# Designing a nanobody against a phage tail assembly chaperone

The target was the phage tail assembly chaperone protein (TAC) from Lactobacillaceae.

Target sequence: MSKVLGFKSFTLPINGKDEKFSFNMRFSELLDEFVKGTNNGITFEVGLKMVMSKLIMEESPIALRDILLVANHAVGGKLTVKTLNDYFEEDGTDLDALSQMVITNLEETRFTSKVVAAVQKQAAAQ

Starting nanobody, numbered sequentially along the chain: QVQLQESGGGLVQAGGSLRLSCAASGNTRRLFLMGWYRQAPGKEREFVAAIFWGGGANYADSVKGRFTISRDNAKNTVYLQMNSLKPEDTAVYYCASFEGGYWGQGTQVTVSS

Predicted starting complex, target first:
């Protein structure tokens, strides 16, 4: 486990291209805009917890897709919902493995680590 | 840091087979998705195949049915079995770890007609 938290990034081979994803400060800004735009009147921390809960506790492919989309746009990517849906539907795409990779990266990212840990603790108490 | 080392390249006649290996070392706890790219002279690097830690795999259309990617998680090693090789498969083949963006040094595959 990392003792020093920074901002994590990775790539995925989508349509034969190395698409980039990052949980940098721009990701935090874009995710904040996303959660406020779909959940009027909530704070960023509450909205982030809602998205993380859907990913971790509900195993939602929609939450996974939305996180990936925002992380791609955070580094100037131009992935669309359609392109990510198509990638998710490929026979070889392992959504469980992909979810775990995303969760692990968010656990190790400075801004999101505390929220992820709180959601994980809540899930274990059920 | 992850270090990736390819092996298994060489010269083979068309119709033949080769098996590439990619051994990962260093901080290998999180090799969720690994794969292969290739680059022929004068061409851009292109995706070949990728495999998740659980075994799910994706392939480029040009290699489907001929190439099989596999992995041994206990050895932190990924393999590419290349069958029915064609001259157009000639390239330097690169191993990649998609998390963190690590690349190997490449191994030459040459398919003679």
């Amino acid at each position: 486990m990392s003792k020093v938290l920074g901002f994590k990034s990775f790539t995925l081979p989508i349509n034969g291209k190395d698409e980039k994803f990052s949980f940098n400060m721009r990701f935090s800004e874009l995710l904040d805009e996303f959660v406020k735009g779909t959940n009027n009147g909530i704070t960023f921390e509450v909205g982030l917890k809602m998205v993380m809960s859907k990913l971790i506790m509900e195993e939602s492919p929609i939450a996974l897709r939305d996180i990936l989309l925002v992380a791609n746009h955070a580094v100037g990517g131009k992935l669309t919902v359609k392109t990510l849906n198509d990638y998710f539907e490929e026979d070889g795409t392992d959504l469980d493995a992909l979810s775990q990779m995303v969760i692990t990266n968010l656990e190790e990212t400075r801004f999101t680590s505390k929220v992820v840990a709180a959601v994980q603790k809540q899930a274990a108490a059920q | 840091q992850v270090q990736l080392q390819e092996s298994g390249g060489g010269l083979v006649q068309a119709g033949g087979s080769l098996r590439l290996s990619c051994a990962a070392s260093g901080n290998t706890r999180r090799l969720f998705l690994m794969g292969w790219y290739r680059q022929a002279p004068g061409k851009e690097r292109e995706f070949v195949a990728a495999i998740f830690w659980g075994g799910g795999a994706n392939y480029a259309d040009s290699v489907k049915g001929r190439f099989t990617i596999s992995r041994d998680n206990a050895k932190n090693t990924v393999y590419l079995q290349m069958n029915s090789l064609k001259p157009e498969d000639t390239a330097v083949y690169y191993c990649a770890s998609f998390e963190g963006g690590y690349w190997g040094q490449g191994t030459q595959v040459t398919v003679s007609s």

All structures and binding effects described here were computed rather than measured.

## Design 1

Upon R30→G/F32→T/A57→H, the complex with the target was predicted to form far less readily. In the parent, the starting nanobody, F32 of CDR1 rested against Q100, M101 and T104 on a target helix. A57 of CDR2 made a backbone hydrogen bond with the target's G92, while R30 had no stable partner.

The mutant could not be placed reliably. Threonine covers much less surface than phenylalanine, which may have mattered, but the mutations could not be judged separately.

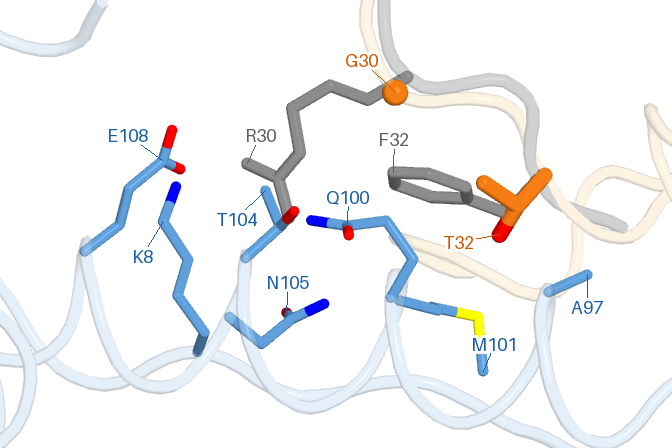
F32→T and R30→G near the target's Q100, M101, T104 and E108, with old side chains in gray, new ones in orange and target residues in blue. Only one of the repeated predictions is pictured each time, with dashes for its possible hydrogen bonds; the discussion ignores those that don't recur across predictions.

## Design 2

Should R30→A/F98→L/G100→R be made, the model indicated, recognition of the target would deteriorate sharply. The parent's CDR3 lay beside a target strand, with F98 against T11 and P13, and G100 grazing S9 and F10.

No dependable binding mode emerged. A bulky arginine may not have fitted where glycine approached the strand, though the other mutations could also have contributed.

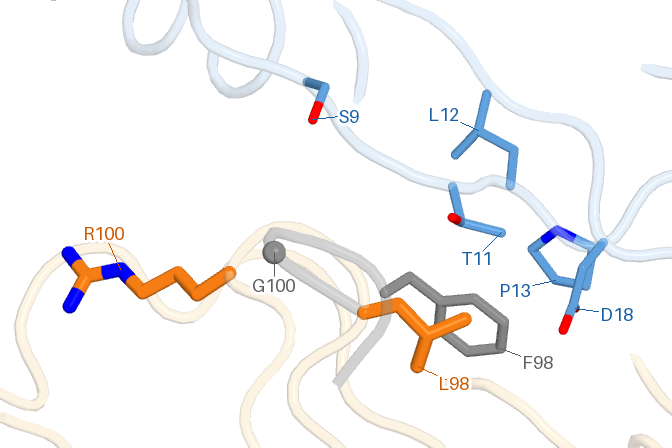
F98→L and G100→R beside target residues S9, T11, L12 and P13.

## Design 3

The sequence containing F98→N was predicted to bind the target more loosely. The ring that covered the target's T11 and P13 gave way to a small polar amide, and the complex became uncertain. Asparagine was perhaps a poor match for that largely nonpolar patch.

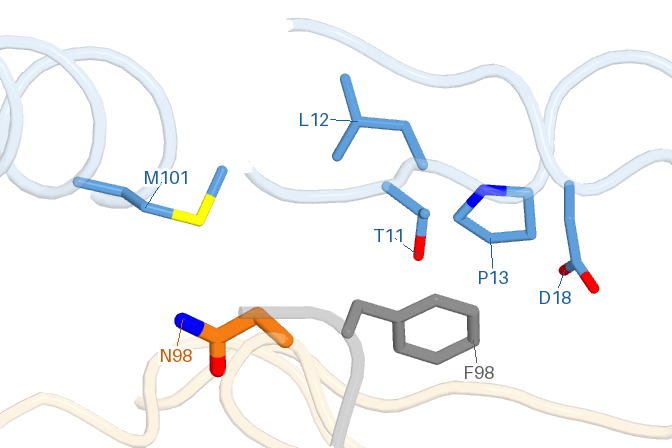
F98→N near the target's T11, L12 and P13.

## Design 4

Per the model, F52→R probably lowered affinity for the target by a wide margin. F52 of CDR2 had nestled against the target's T93, D94, A97 and L98, where a loop meets a helix.

With arginine, the binder found no convincing position. Although the acidic D94 was close by, the result suggested that this site needed a hydrophobic ring more than a positive charge.

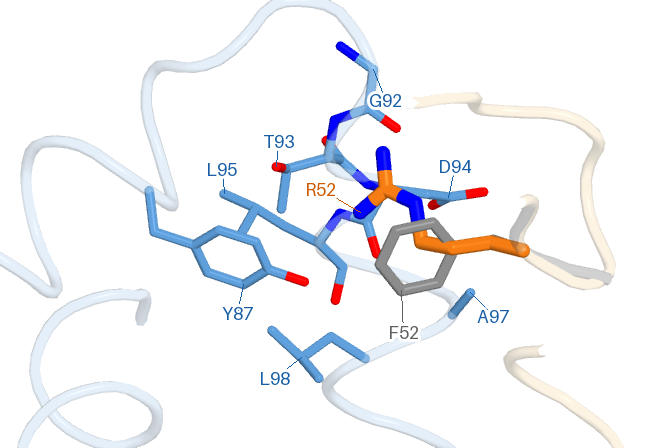
F52→R among target residues T93, D94, A97 and L98.

## Design 5

Put simply, F32→L/L33→F/F52→R made this binder stick far less tightly in the prediction. It removed the rings that met the target helix from CDR1 and CDR2. It also enlarged L33, which had only brushed the target's L12, P13 and Y87.

The arrangement of the complex was unresolved. Since F52→R had been very damaging alone, little could be learned about the other mutations.

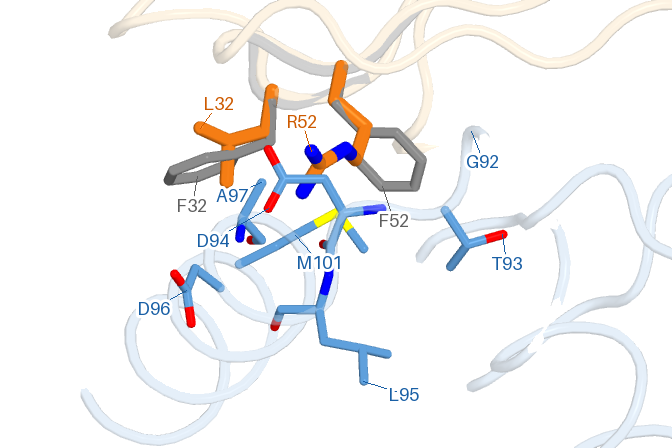
F52→R and F32→L near the target's T93, D94, A97 and M101.

## Design 6

Upon N58→K, the modelled complex formed more readily. N58 of CDR2 had hydrogen-bonded to the target's E90 and touched G92. Lysine formed a salt bridge with E90, donated hydrogen bonds to T93 and the D91 backbone, and lay along Y87, G92 and T93.

A long, flexible side chain with a positive tip appeared well suited to this acidic loop. Elsewhere, the binder's G54 gained a backbone hydrogen bond to the target's D94, while framework residue F47 lost contact with the target's G16. This design became the parent.

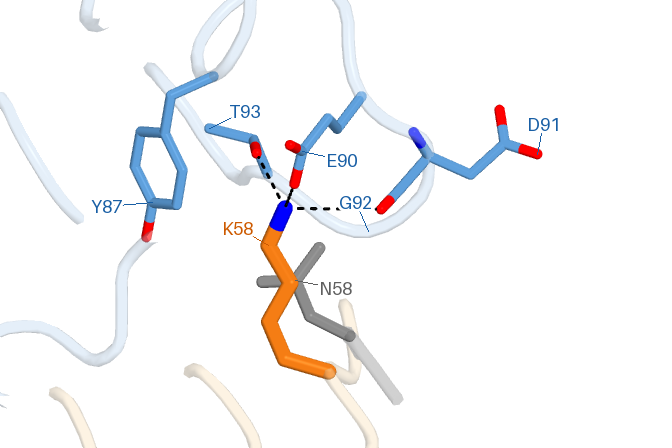
N58→K with target residues Y87, E90, D91, G92 and T93.

## Design 7

Should L33→V/W53→T/F98→Y be made, recognition of the target was expected to improve. In CDR1, valine settled against the target's M101, which leucine had only skimmed. In CDR2, the large W53 had scarcely reached the target's A97, and threonine stayed similarly peripheral.

In CDR3, tyrosine kept the backbone hydrogen bond to the target's T11 and extended the ring's contact from T11 and P13 to L12. Closer nonpolar fit was a plausible explanation, but no single mutation could take the credit. All were carried forward in the new parent.

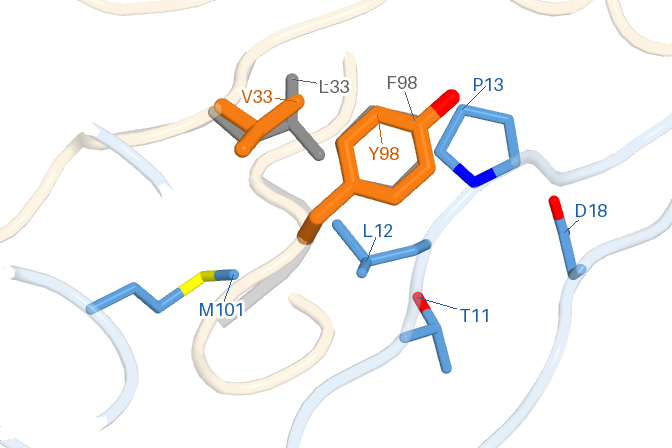
F98→Y and L33→V near the target's T11, L12, P13 and M101.

## Design 8

The sequence containing F32→I bound the target much more loosely in the model. Isoleucine still met the target's Q100 and M101, but touched A97 in place of T104. The hydrogen bond from the binder's G54 to the target's D94 also disappeared.

Hydrophobicity alone was apparently insufficient. A flat ring probably spanned this helix face better than a side chain branched close to the backbone.

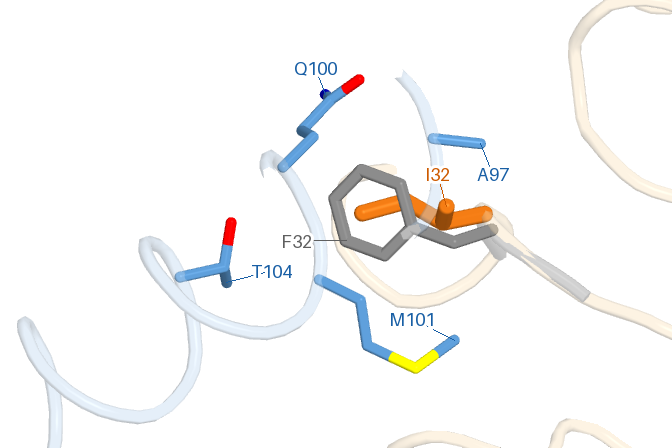
F32→I against target residues A97, Q100, M101 and T104.

## Design 9

Per the model, G54→D probably caused a large drop in affinity. The backbone of G54 had hydrogen-bonded to the target's D94, and the mutant had no trustworthy placement.

Aspartate would have brought a negative charge next to another. Glycine may also have allowed a CDR2 turn that other residues adopt with difficulty.

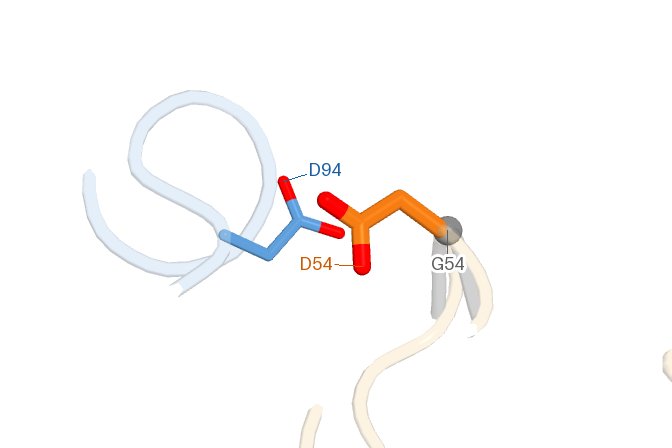
G54→D beside the target's D94.

## Design 10

Put simply, F32→S/G54→A/Y98→R was predicted to make the binder stick much less tightly. It removed the ring on the target helix, added a methyl group beside the target's D94, and put a charge where tyrosine had covered the strand from T11 to P13.

The model could not settle on a complex. With the helix, loop and strand contacts all disturbed at once, the cause could not be narrowed down.

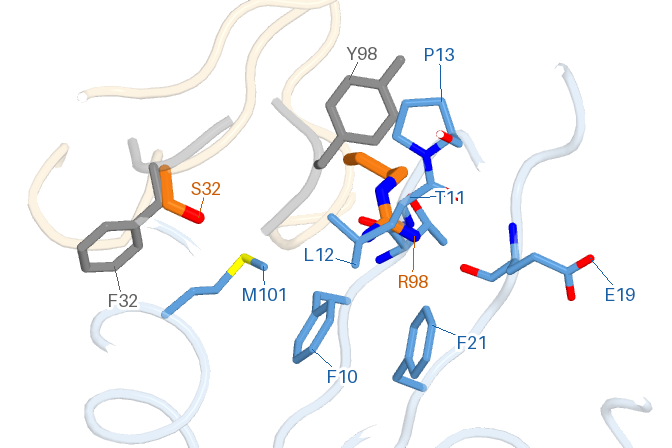
Y98→R and F32→S near target residues T11, L12, P13 and M101.

## Design 11

Upon R30→V, the complex was computed to form less readily. Although R30 had lacked a stable partner in the starting nanobody, in this parent it leaned on the target's T104 and formed a salt bridge with E108.

Valine, short and uncharged, made no lasting contact, which likely explained the loss. A residue's role could evidently change as the rest of the binder changed.

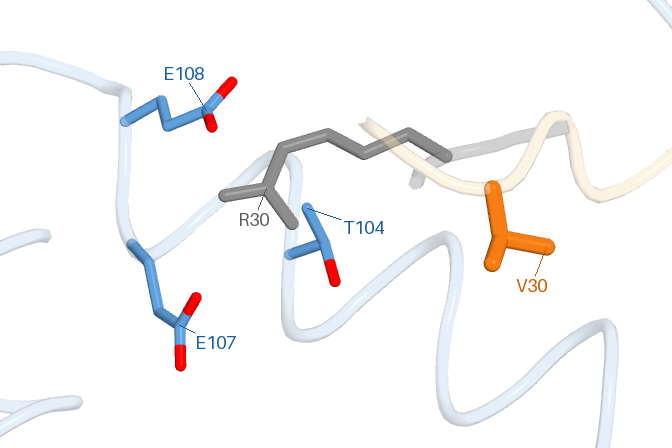
R30→V near the target's T104, E107 and E108.

## Design 12

Should F32→L/G55→H/Y98→L be made, predicted recognition would deteriorate greatly. L32 kept contact with the target's Q100 and M101 but not T104. L98 still touched the target's T11 and P13, but lost L12 and the backbone bond to T11. H55, like the glycine before it, only grazed the target's D94.

The binder also shifted, losing hydrogen bonds from its K58 to the target's D91 backbone and from its E99 to the target's N105. The loss of T104 echoed design 8, though the mutations were not separated here.

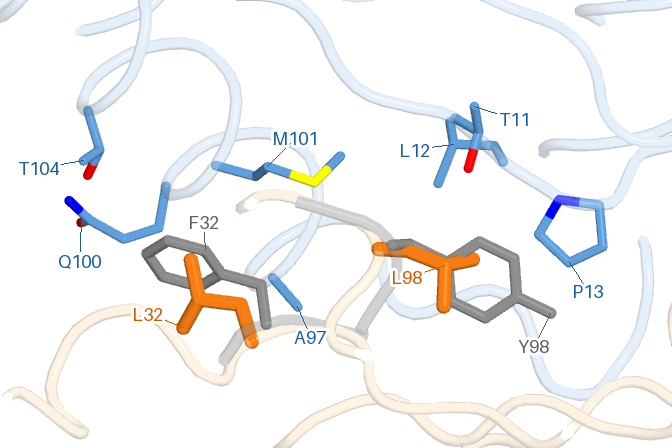
Y98→L and F32→L with target residues T11, L12, P13, Q100, M101 and T104.

## Design 13

The sequence containing Y98→G was predicted to bind with about the same tightness. The ring's contacts with the target's T11, L12 and P13 vanished, yet the backbone hydrogen bond to T11 survived, and the binder's F47 regained contact with the target's G16.

In this parent, backbone pairing may therefore have mattered more than the ring. Lost ring contacts alone seemed unlikely to explain design 3, where asparagine's polarity or the different parent may have played a part. The parent kept Y98.

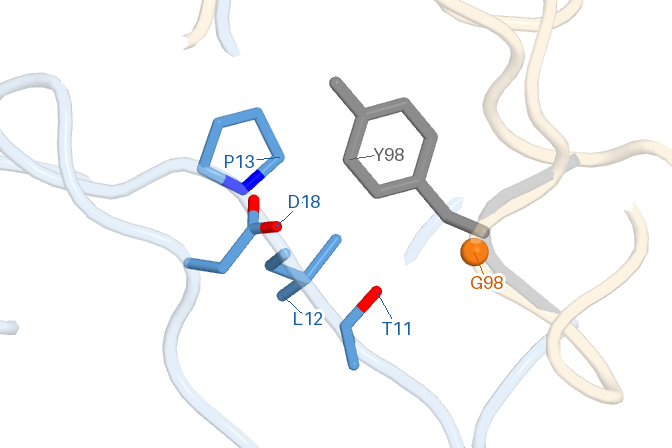
Y98→G beside the target's T11, L12 and P13.

## Design 14

Per the model, F32→Y/K58→N/Y98→F probably lowered affinity. Y32 stayed against the target's Q100 and M101 and now met T104 through a hydrogen bond. F98 preserved the strand contacts and added a backbone hydrogen bond to the target's T11.

N58 kept only a hydrogen bond to the target's T93, giving up Y87, E90 and D91. The binder's G54 lost its bond to D94, while its F47 reached G16. Because this reversed the mutation isolated in design 6, losing the lysine was the likeliest cause.

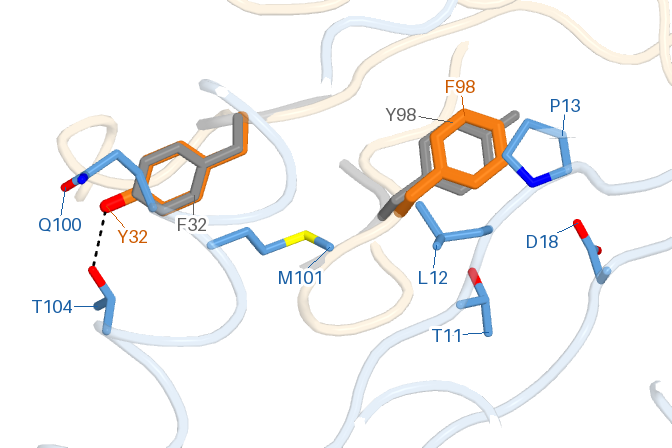
Y98→F and F32→Y near target residues T11, L12, P13, Q100, M101 and T104.

## Design 15

Put simply, K58→L left the modelled binder sticking far less tightly, with no well-defined position on the target. Leucine could supply neither the salt bridge to the target's E90 nor the hydrogen bonds to D91 and T93.

Taken with the asparagine designs, this suggested that the loop needed a hydrogen-bond donor, preferably a positively charged one.

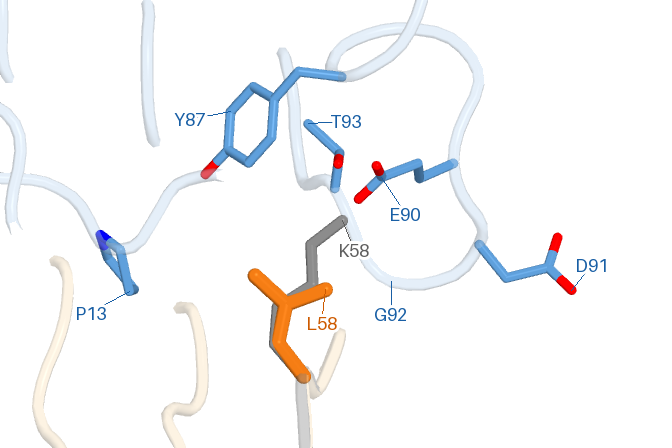
K58→L near the target's Y87, E90, D91, G92 and T93.

## Design 16

Upon F52→Y/G56→R/E99→L, the predicted complex formed far less readily. Tyrosine added a hydroxyl to the ring seated between the target's T93 and L98. Arginine added bulk where G56 had skirted the target's G92, and leucine removed the group that hydrogen-bonded to the target's N105.

No reliable structure resulted, so crowding in CDR2 could not be distinguished from the lost polar contact in CDR3.

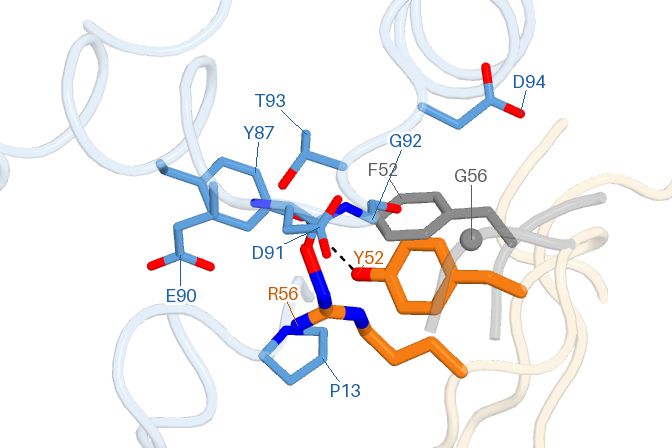
F52→Y and G56→R beside target residues E90, G92, T93 and D94.

## Design 17

Should E99→D be made, the model indicated, recognition of the target would improve. Aspartate, shorter by a methylene group, kept the hydrogen bond from CDR3 to the target's N105 and also came to rest against M101. In CDR1, R29 gained a salt bridge with the target's E108.

The shorter side chain may have let the binder sit more snugly against the helix. This mutation was retained.

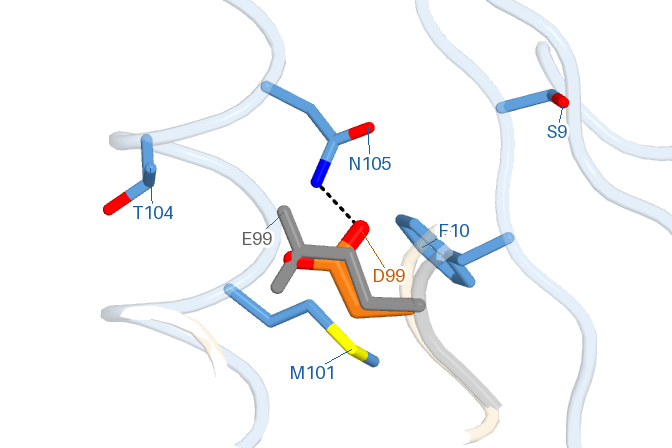
E99→D near the target's M101, T104 and N105.

## What the predictions favored

Design 17 was the best overall. It carried L33→V/W53→T/N58→K/F98→Y/E99→D and was predicted, with a confidently modelled interface, to bind far better than the starting nanobody.

Final sequence: QVQLQESGGGLVQAGGSLRLSCAASGNTRRLFVMGWYRQAPGKEREFVAAIFTGGGAKYADSVKGRFTISRDNAKNTVYLQMNSLKPEDTAVYYCASYDGGYWGQGTQVTVSS

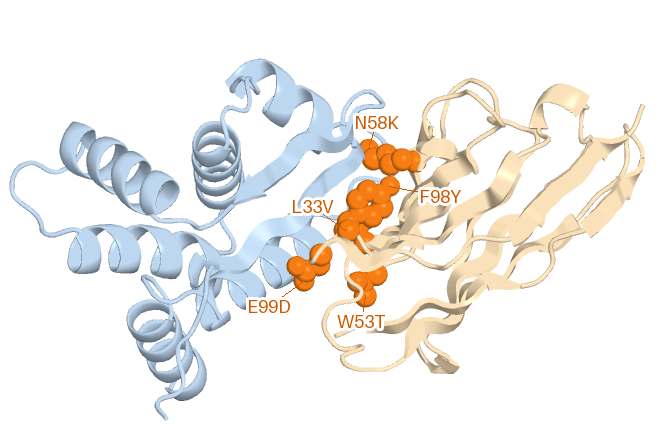
The whole final complex, with the target in pale blue, the binder in pale orange and side chains that differ from the start as orange spheres.

Along the target helix, the predictions favored phenylalanines at binder positions 32 and 52, the first against Q100, M101 and T104 and the second against A97, L98 and the adjoining loop. A short acid at binder position 99 suited the target's N105, and the binder's R29 and R30 paired with E108. The binder's V33 met M101, although its benefit was never isolated.

At the target's acidic loop, the model preferred lysine at binder position 58, reaching E90, D91 and T93, and glycine at 54 beside D94. Along the target strand, binder residues 98 and 100 paired through their backbones with T11 and S9, and the ring at 98 proved dispensable in a later parent. Framework residues Y37 and F47, never varied, met the target's D18 and P13.

The predictions argued against isoleucine at binder position 32, arginine at 52, aspartate at 54, leucine at 58, valine at 30 and asparagine at 98. Overall, they favored rings on the helix, positive charges facing the target's glutamates, and preserved backbone hydrogen bonds to the loop and strand.